User: A helical glutamate sits beside a cluster of leucines and valines on this helicase from Bacilli. How does an antibody Fv fit there? These are the sequences.

Target: MGFLNGLLGNASETDVKELEKELSSIIGSNERIELAYKLVRDLIVFTDLRLIFVDKQGLTGKKVEYMSVPYKSISRFSIETAGHFDLDAELKIWISGAELPAISKQFKKDNSIYDVQKALASYVAKA

Starting Fv: VH: EVQLVESGGGLVQPGGSLRLSCAASGFRIEFRAIHWVRQAPGKGLEWVAYIDADSGDTYYADSVKGRFTISADTSKNTAYLQMNSLRAEDTAVYYCARELYIITGDGFAYWGQGTLVTVSS VL: DIQMTQSPSSLSASVGDRVTITCRASQSISNYLAWYQQKPGKAPKLLIYSASSLQSGVPSRFSGSRSGTDFTLTISSLQPEDFATYYCQQDYSLPYTFGQGTKVEIK

Predicted structure:
Amino acid sequence: MGFLNGLLGNASETDVKELEKELSSIIGSNERIELAYKLVRDLIVFTDLRLIFVDKQGLTGKKVEYMSVPYKSISRFSIETAGHFDLDAELKIWISGAELPAISKQFKKDNSIYDVQKALASYVAKA
Amino acid sequence: EVQLVESGGGLVQPGGSLRLSCAASGFRIEFRAIHWVRQAPGKGLEWVAYIDADSGDTYYADSVKGRFTISADTSKNTAYLQMNSLRAEDTAVYYCARELYIITGDGFAYWGQGTLVTVSS
Amino acid sequence: DIQMTQSPSSLSASVGDRVTITCRASQSISNYLAWYQQKPGKAPKLLIYSASSLQSGVPSRFSGSRSGTDFTLTISSLQPEDFATYYCQQDYSLPYTFGQGTKVEIK
């Protein structure tokens, strides 16, 4: 297995391989993880088929939600920043027919939101 | 291969300071919390502190709170434990450790070899 | 904080014996309990995570179980290399806490 299609996000190739093992019950046999981005408590995982949000929940962080969003179901997305101030940014993603965002995620001030938005644009455009 | 290597231990007088390092290889510390666990000579294990290097979240055992500071440098893939106002009861082998899984964490699957801190006059 | 009470503090057993070590949590921790083996001068080694899951590379003679807040590590047939100190640890909530340890001596 190579990294020939690999934009790895902020995850290393080794981290992606370990993540594939952890998600083996979720990821299909013909599905591959291509990018992964760590947020504060969450992961955003791009596969060749879908976007997966891994959300650690509860006070202990031991309860985990896996939300799958097929790229074809994404109708629009936005990023929001505070201009020139050093504030956190927010990514919102809508699915077809929904008035409210299906996903709303905060990002650190490290510009990772722009990398995620570019990746998202690429995958949604190809769907 | 996942590896953790502690360094920076030594002999220090009470009230002194010491900085420990935990150099990680084979994984990115942005994706894993790094923990410090210590063991006084002939005694059991005591959890000390943790850092999530990506979020900056930290947590400390009450026995070290206000005296120890955990930090990370993701460009060096290294975590640090700054120990101030050291006491005799801080004498221990200090280990850094990483959890098994990225998402669920679980037990500490990876440990360094430990570094000895001796606090004595 | 969650206290982990481990028993016995030490035991002596012969090669081939079935050995049982128990650990009790001061409150519910679900299945968030790990077992470690530590030999003198070495870092701890993870044996069991999530109360009953066997870590990769650990011999199948080791097993873990849970009944409410009581947790058990079992060594089905003690081997000479199992001479060590064993610790339980909750990873349910911070601060994580360890049991006091059980020293296993081979007769």
């Amino acid at each position: 297995m190579g990294f020939l299609n690999g934009l790895l996000g902020n995850a290393s190739e080794t981290d992606v391989k370990e993540l594939e093992k952890e998600l083996s019950s979720i990821i299909g046999s013909n599905e591959r993880i291509e990018l992964a981005y760590k947020l504060v408590r969450d992961l955003i995982v791009f596969t060749d088929l879908r976007l997966i949000f891994v959300d650690k929940q509860g006070l202990t962080g031991k309860k985990v939600e896996y939300m799958s969003v097929p790229y074809k179901s994404i109708s629009r997305f936005s990023i929001e920043t505070a201009g020139h101030f050093d504030l956190d940014a927010e990514l919102k993603i809508w699915i077809s027919g929904a008035e409210l965002p299906a996903i709303s995620k905060q990002f650190k001030k490290d510009n990772s939101i722009y990398d995620v938005q570019k990746a998202l644009a690429s995958y949604v455009a190809k769907a | 291969e996942v590896q953790l290597v502690e360094s920076g231990g030594g002999l220090v007088q009470p009230g002194g300071s010491l900085r420990l390092s935990c150099a990680a290889s084979g994984f990115r510390i942005e994706f894993r919390a790094i923990h410090w666990v210590r063991q006084a000579p002939g005694k059991g294990l005591e959890w000390v502190a943790y850092i999530d290097a990506d979020s900056g979240d930290t947590y400390y055992a009450d026995s070290v709170k206000g005296r120890f500071t955990i930090s990370a440098d993701t460009s060096k893939n290294t975590a640090y434990l700054q120990m101030n106002s050291l006491r005799a009861e801080d004498t221990a082998v200090y280990y850094c450790a990483r959890e098994l899984y990225i998402i669920t964490g679980d037990g500490f699957a990876y440990w360094g070899q430990g570094t000895l801190v001796t606090v004595s006059s | 904080d969650i206290q982990m009470t481990q028993s016995p503090s030490s035991l002596s057993a012969s090669v081939g014996d079935r050995v049982t070590i128990t650990c009790r949590a001061s409150q519910s921790i679900s299945n968030y309990l790990a077992w470690y083996q530590q030999k003198p001068g070495k870092a701890p080694k993870l044996l069991i995570y999530s109360a009953s899951s066997l870590q990769s590379g650990v011999p199948s003679r080791f097993s873990g179980s849970r009944s409410g807040t009581d947790f058990t590590l079992t060594i089905s047939s003690l081997q000479p290399e199992d001479f060590a100190t064993y610790y339980c640890q909750q990873d349910y909530s911070l601060p994580y806490t360890f049991g006091q340890g059980t020293k296993v001596e081979i007769k």

Expert: That glutamate, E22, meets the third heavy-chain loop, whose H:I103 reaches into the hydrophobic cluster. H: and L: mark the antibody's heavy and light chains, target residues have no prefix, and numbering is sequential along each chain. All structures and outcomes here are computed predictions, untested by experiment.

User: With that Fv as the template, what do F to Q at position H:31 and D to Y at position L:91 do?

Expert: Predicted binding is reduced. H:F31 originally lies against N10, A11, D15, A36, K38 and L43, while L:D91 makes a backbone hydrogen bond with K62. Polar glutamine may suit the ring's broad patch poorly, but the new complex is too uncertain to interpret.

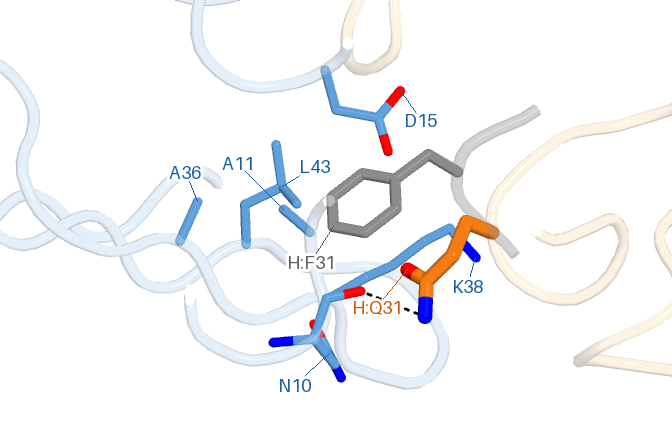
F to Q at position H:31 near A36, K38 and L43, with the old side chain gray, the new orange and target residues blue. In every panel, a dashed line is a polar contact in that particular model; the discussion ignores those that don't recur across predictions.

User: What about Y to D at position H:101 with D to L at position L:91?

Expert: The predicted effect is negative. Aspartate replaces a ring resting on E22 with a like charge, plausibly causing repulsion. H:I102 gains contact with D15 and L:L91 keeps the backbone bond to K62, but L:Y32 loses its own hydrogen bond there.

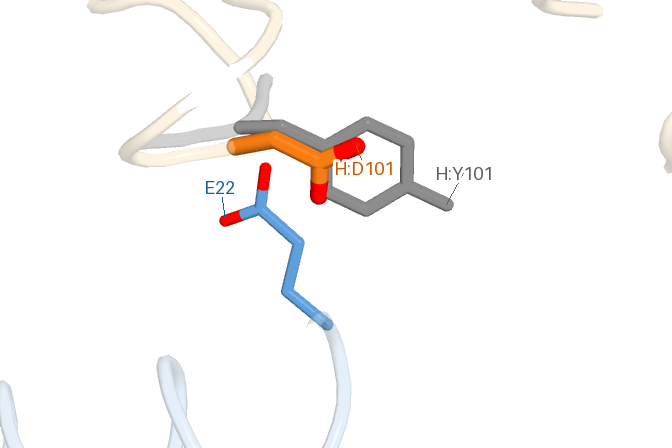
Y to D at position H:101, beside E22.

User: And F to M at position H:31 with Y to L at position L:92?

Expert: Predicted binding is essentially unchanged, so the template stays. Methionine covers only A11, D15 and K38, and leucine merely grazes T60, where tyrosine packed. New contacts from H:R28 to N10 and A11 may compensate.

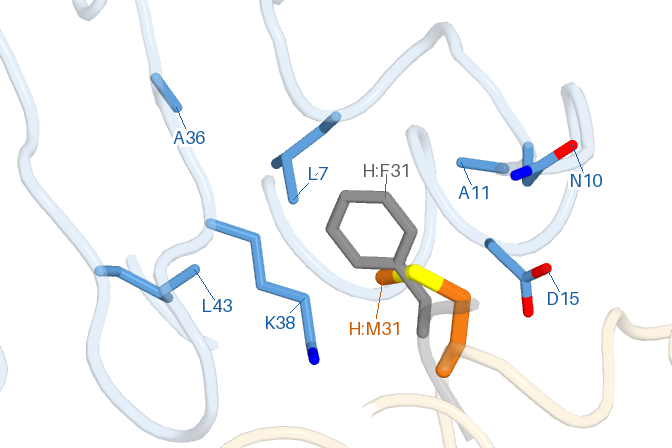
F to M at position H:31, near A11, D15 and K38.

User: How do I to V at position H:102 and Y to W at position L:92 fare?

Expert: This design outperforms in silico and becomes the template. Valine trades L19 for L43 and adds a backbone bond to K56, keeping the one to E22. The larger tryptophan spans both T60 and K62, and H:T104 gains a backbone bond to K62. Either change could be responsible.

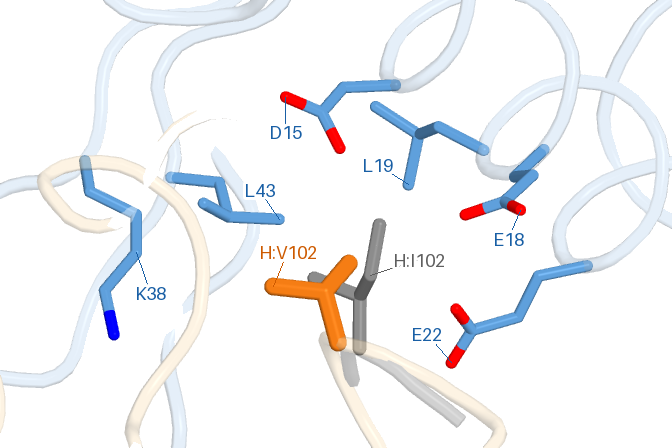
I to V at position H:102, among L19, E22 and L43.

User: What happens with G to S at position H:26 and D to S at position H:52?

Expert: The modelled interaction gets weaker. H:S26 gains a backbone bond to S12, but neutral H:S52 cannot keep the salt bridge with K38. Although H:D54 takes over that pairing, H:F31 loses A36 and L43, and H:S55 loses V40, suggesting a less snug fit.

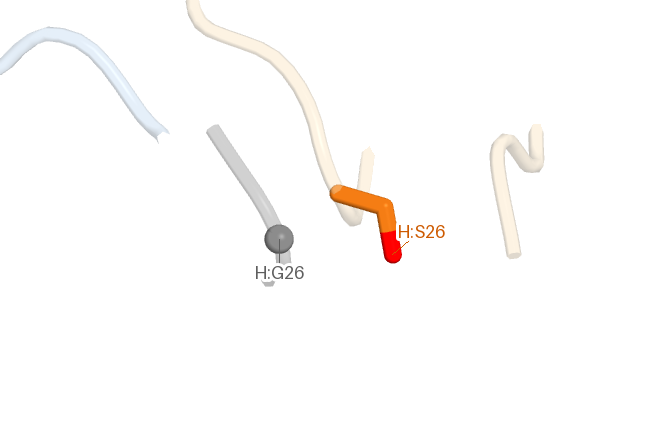
G to S at position H:26, with no target residue close enough to draw.

User: Suppose G to S at position H:26 comes with S to G at position H:55 and D to E at position H:57?

Expert: Predicted binding is improved, and all three enter the template. The contacts do not explain why: H:S26 and H:E57 only brush the target, H:G55 gives up V40, and H:R32 loses its salt bridge with D15. Backbone bonds from H:V102 to K56 and H:T104 to K62 also disappear. Since both designs carry H:S26, the previous setback probably came from losing H:D52.

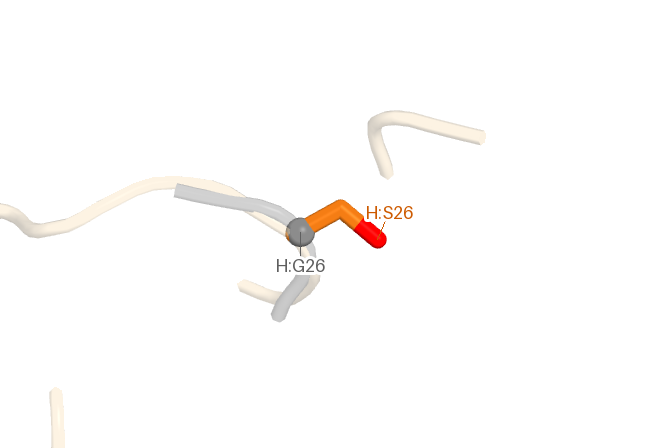
G to S at position H:26, shown without target residues because none is near enough.

User: What about S to A at position H:26, D to N at position H:54 and T to S at position H:104?

Expert: The predicted effect is neutral, and none is kept. H:A26 makes backbone bonds with S12 and T14, and H:N54 bonds to the backbone of K38 and L39, where aspartate had no stable contact. H:S104 preserves threonine's hydrogen bonds with E22. Extra hydrogen bonds need not pay, perhaps because they replace bonds to water.

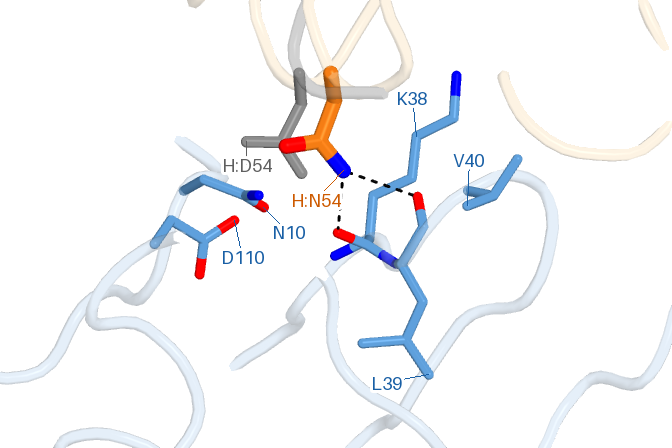
D to N at position H:54, near K38 and L39.

User: And D to E at position H:52, I to L at position H:103 and T to S at position H:104?

Expert: The modelled interaction gets much weaker. The longer H:E52 pairs with R41 instead of K38. Leucine, branched differently from isoleucine, keeps L19, L43 and V54 but loses L23, V64 and Y66. H:F31 also leaves A36 and L43. H:S104 still bonds to E22 and appeared in the neutral design, making the other two changes likelier causes.

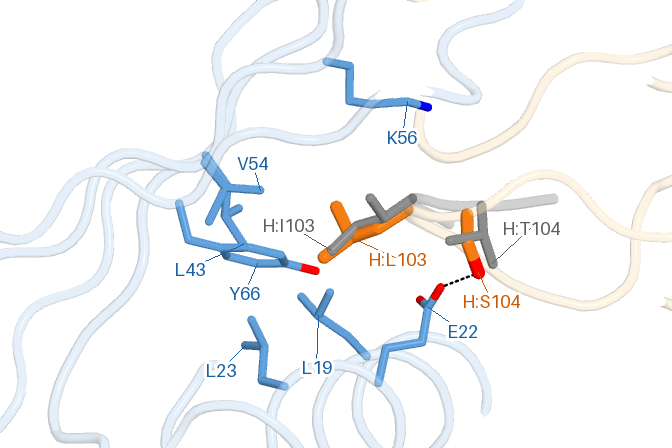
I to L at position H:103 and T to S at position H:104, near L19, E22, L23 and Y66.

User: What do R to G at position H:28 and V to I at position H:102 do?

Expert: The design underperforms in silico. Glycine gives up arginine's packing on S12 and its backbone bond with D15, and may loosen the loop. Isoleucine regains L19 but loses K38. H:R32 recovers its bridge with D15, apparently without making up the difference.

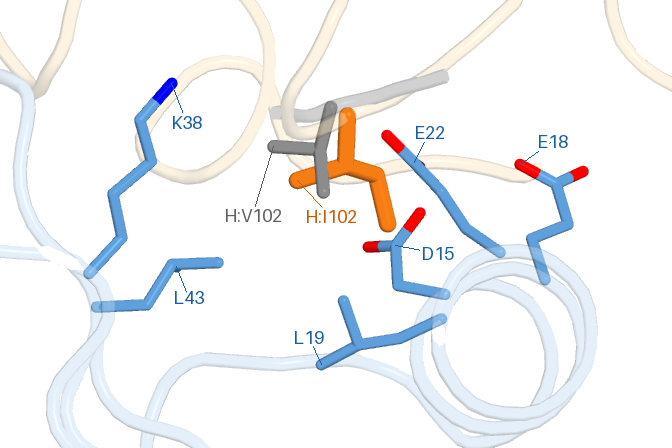
V to I at position H:102, among L19, E22, K38 and L43.

User: How about F to Y at position H:27 with R to W at position H:98?

Expert: Predicted binding is sharply reduced. Tyrosine packs against T14, D15 and E18 and hydrogen-bonds to E18, where phenylalanine only skimmed the surface. Tryptophan, however, forfeits arginine's salt bridge with E18 and finds no lasting contact. A neutral hydroxyl seems a poor substitute for that positive charge.

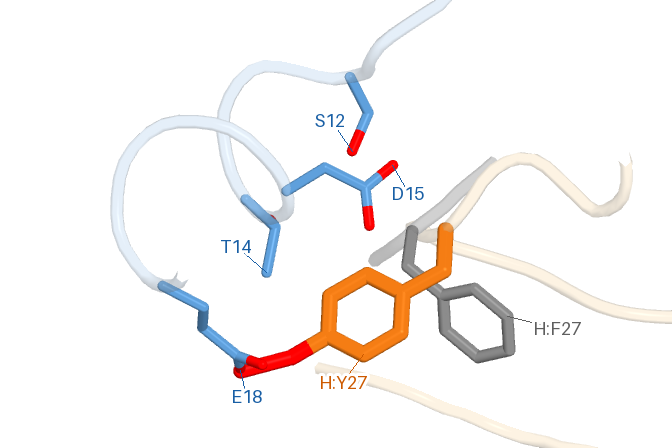
F to Y at position H:27, beside T14, D15 and E18.

User: What follows from D to M at position H:54 and Y to H at position H:110?

Expert: The predicted effect is positive, and both join the template. Methionine lightly touches N10, K38, L39 and D110, while histidine, like tyrosine, only grazes E18. H:S26 gains a backbone bond to S12, and H:R28 reaches A11. Removing a negative charge near D110 might help, but the earlier design with H:N54 did that without gain, so the cause remains unclear.

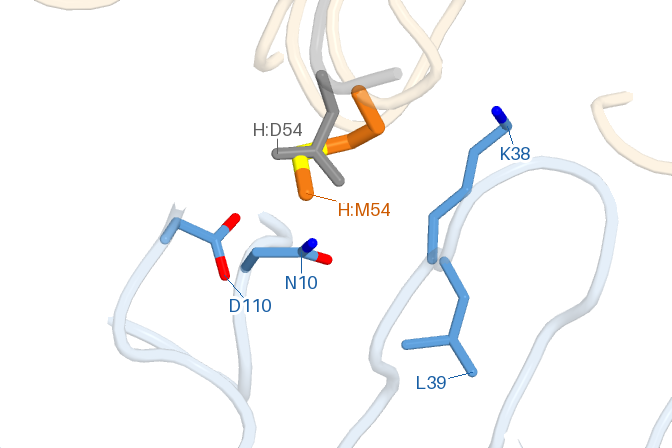
D to M at position H:54, near N10, K38, L39 and D110.

User: And R to S at position H:98 with V to I at position H:102?

Expert: The predicted effect is strongly negative. E18 loses its salt bridges with both H:R98 and H:R32, while isoleucine trades K38 for D15 and L19. Both designs replacing H:R98 fall steeply, whether the substitute is large or small, which points to its charge, though neither isolates it.

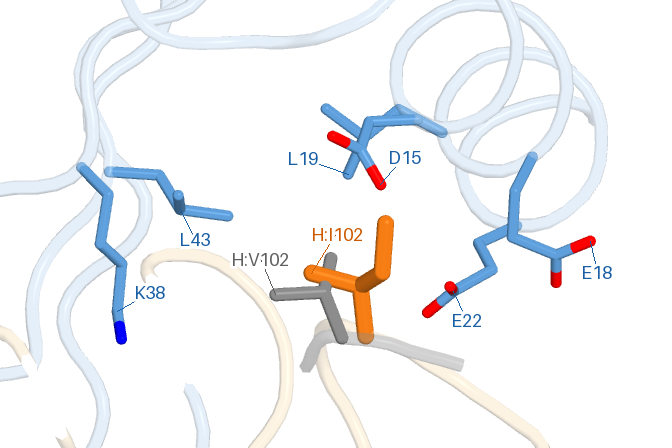
V to I at position H:102, near D15, L19, E22 and K38.

User: What about R to I at position H:28 and Y to R at position H:101?

Expert: This pair underperforms in silico. Isoleucine keeps S12 and reaches L7, but loses A11 and the backbone bond with D15. H:S26 loses its bonds to S12 and T14 too. H:R101 rests on E22 without forming a salt bridge and drops tyrosine's contact with K21, so an opposite charge is no guarantee of pairing.

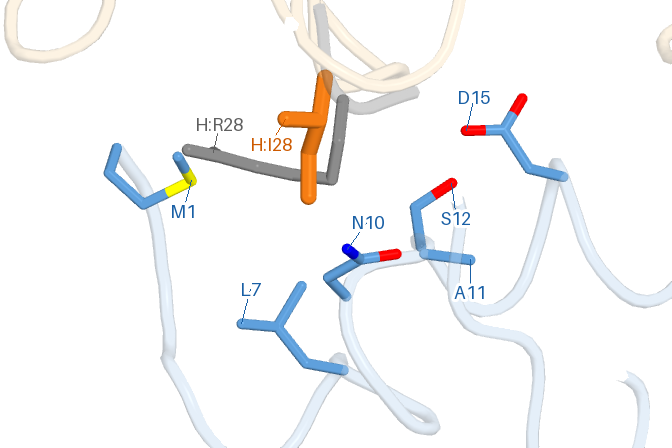
R to I at position H:28, near L7, A11, S12 and D15.

User: How do F to Y at position H:27 and T to K at position H:104 fare?

Expert: The modelled interaction gets weaker. Here tyrosine only brushes S12 and D15, as phenylalanine did. Lysine keeps the backbone bond with E22 but loses the side-chain one, suggesting that a short hydroxyl fits better than a long cation. H:Y101 also loses K21, and L:W92 loses T60.

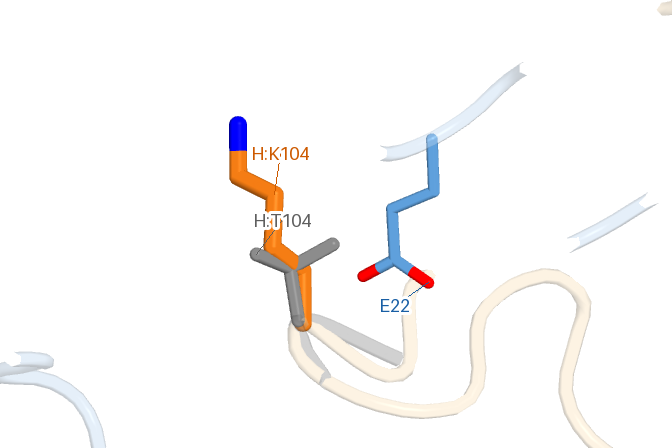
T to K at position H:104, beside E22.

User: Which design comes out best overall?

Expert: The one carrying H:S26, H:M54, H:G55, H:E57, H:V102, H:H110 and L:W92. Its predicted binding is greatly improved over the start, and its interface is modelled with confidence.

Final Fv: VH: EVQLVESGGGLVQPGGSLRLSCAASSFRIEFRAIHWVRQAPGKGLEWVAYIDAMGGETYYADSVKGRFTISADTSKNTAYLQMNSLRAEDTAVYYCARELYVITGDGFAHWGQGTLVTVSS VL: DIQMTQSPSSLSASVGDRVTITCRASQSISNYLAWYQQKPGKAPKLLIYSASSLQSGVPSRFSGSRSGTDFTLTISSLQPEDFATYYCQQDWSLPYTFGQGTKVEIK

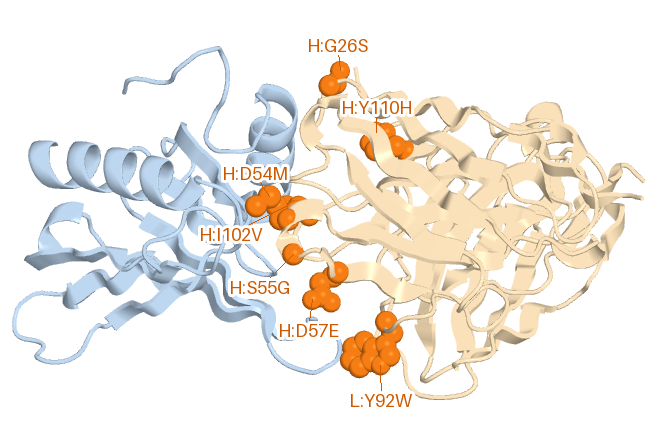
The whole final complex, with the target pale blue, the binder pale orange and side chains differing from the start as orange spheres.

User: What does this target want from a binder?

Expert: The predictions favor a hydrophobic core flanked by well-placed charges, although every design combines changes, so individual preferences are inferences. H:I103 fills the patch formed by L19, L23, L43, V54 and V64. E22 takes backbone bonds from that loop, a hydroxyl from H:T104 and the ring of H:Y101. H:R98 and H:R32 pair with E18, and the short acid H:D52 pairs with K38.

Around them, the predictions favor a large nonpolar side chain at H:31, arginine at H:28, compact valine at H:102 and tryptophan at L:92 across T60 and K62. They disfavor removing H:R98, shifting or removing the charge at H:52, reshaping H:I103, and putting charged side chains at H:101 or H:104.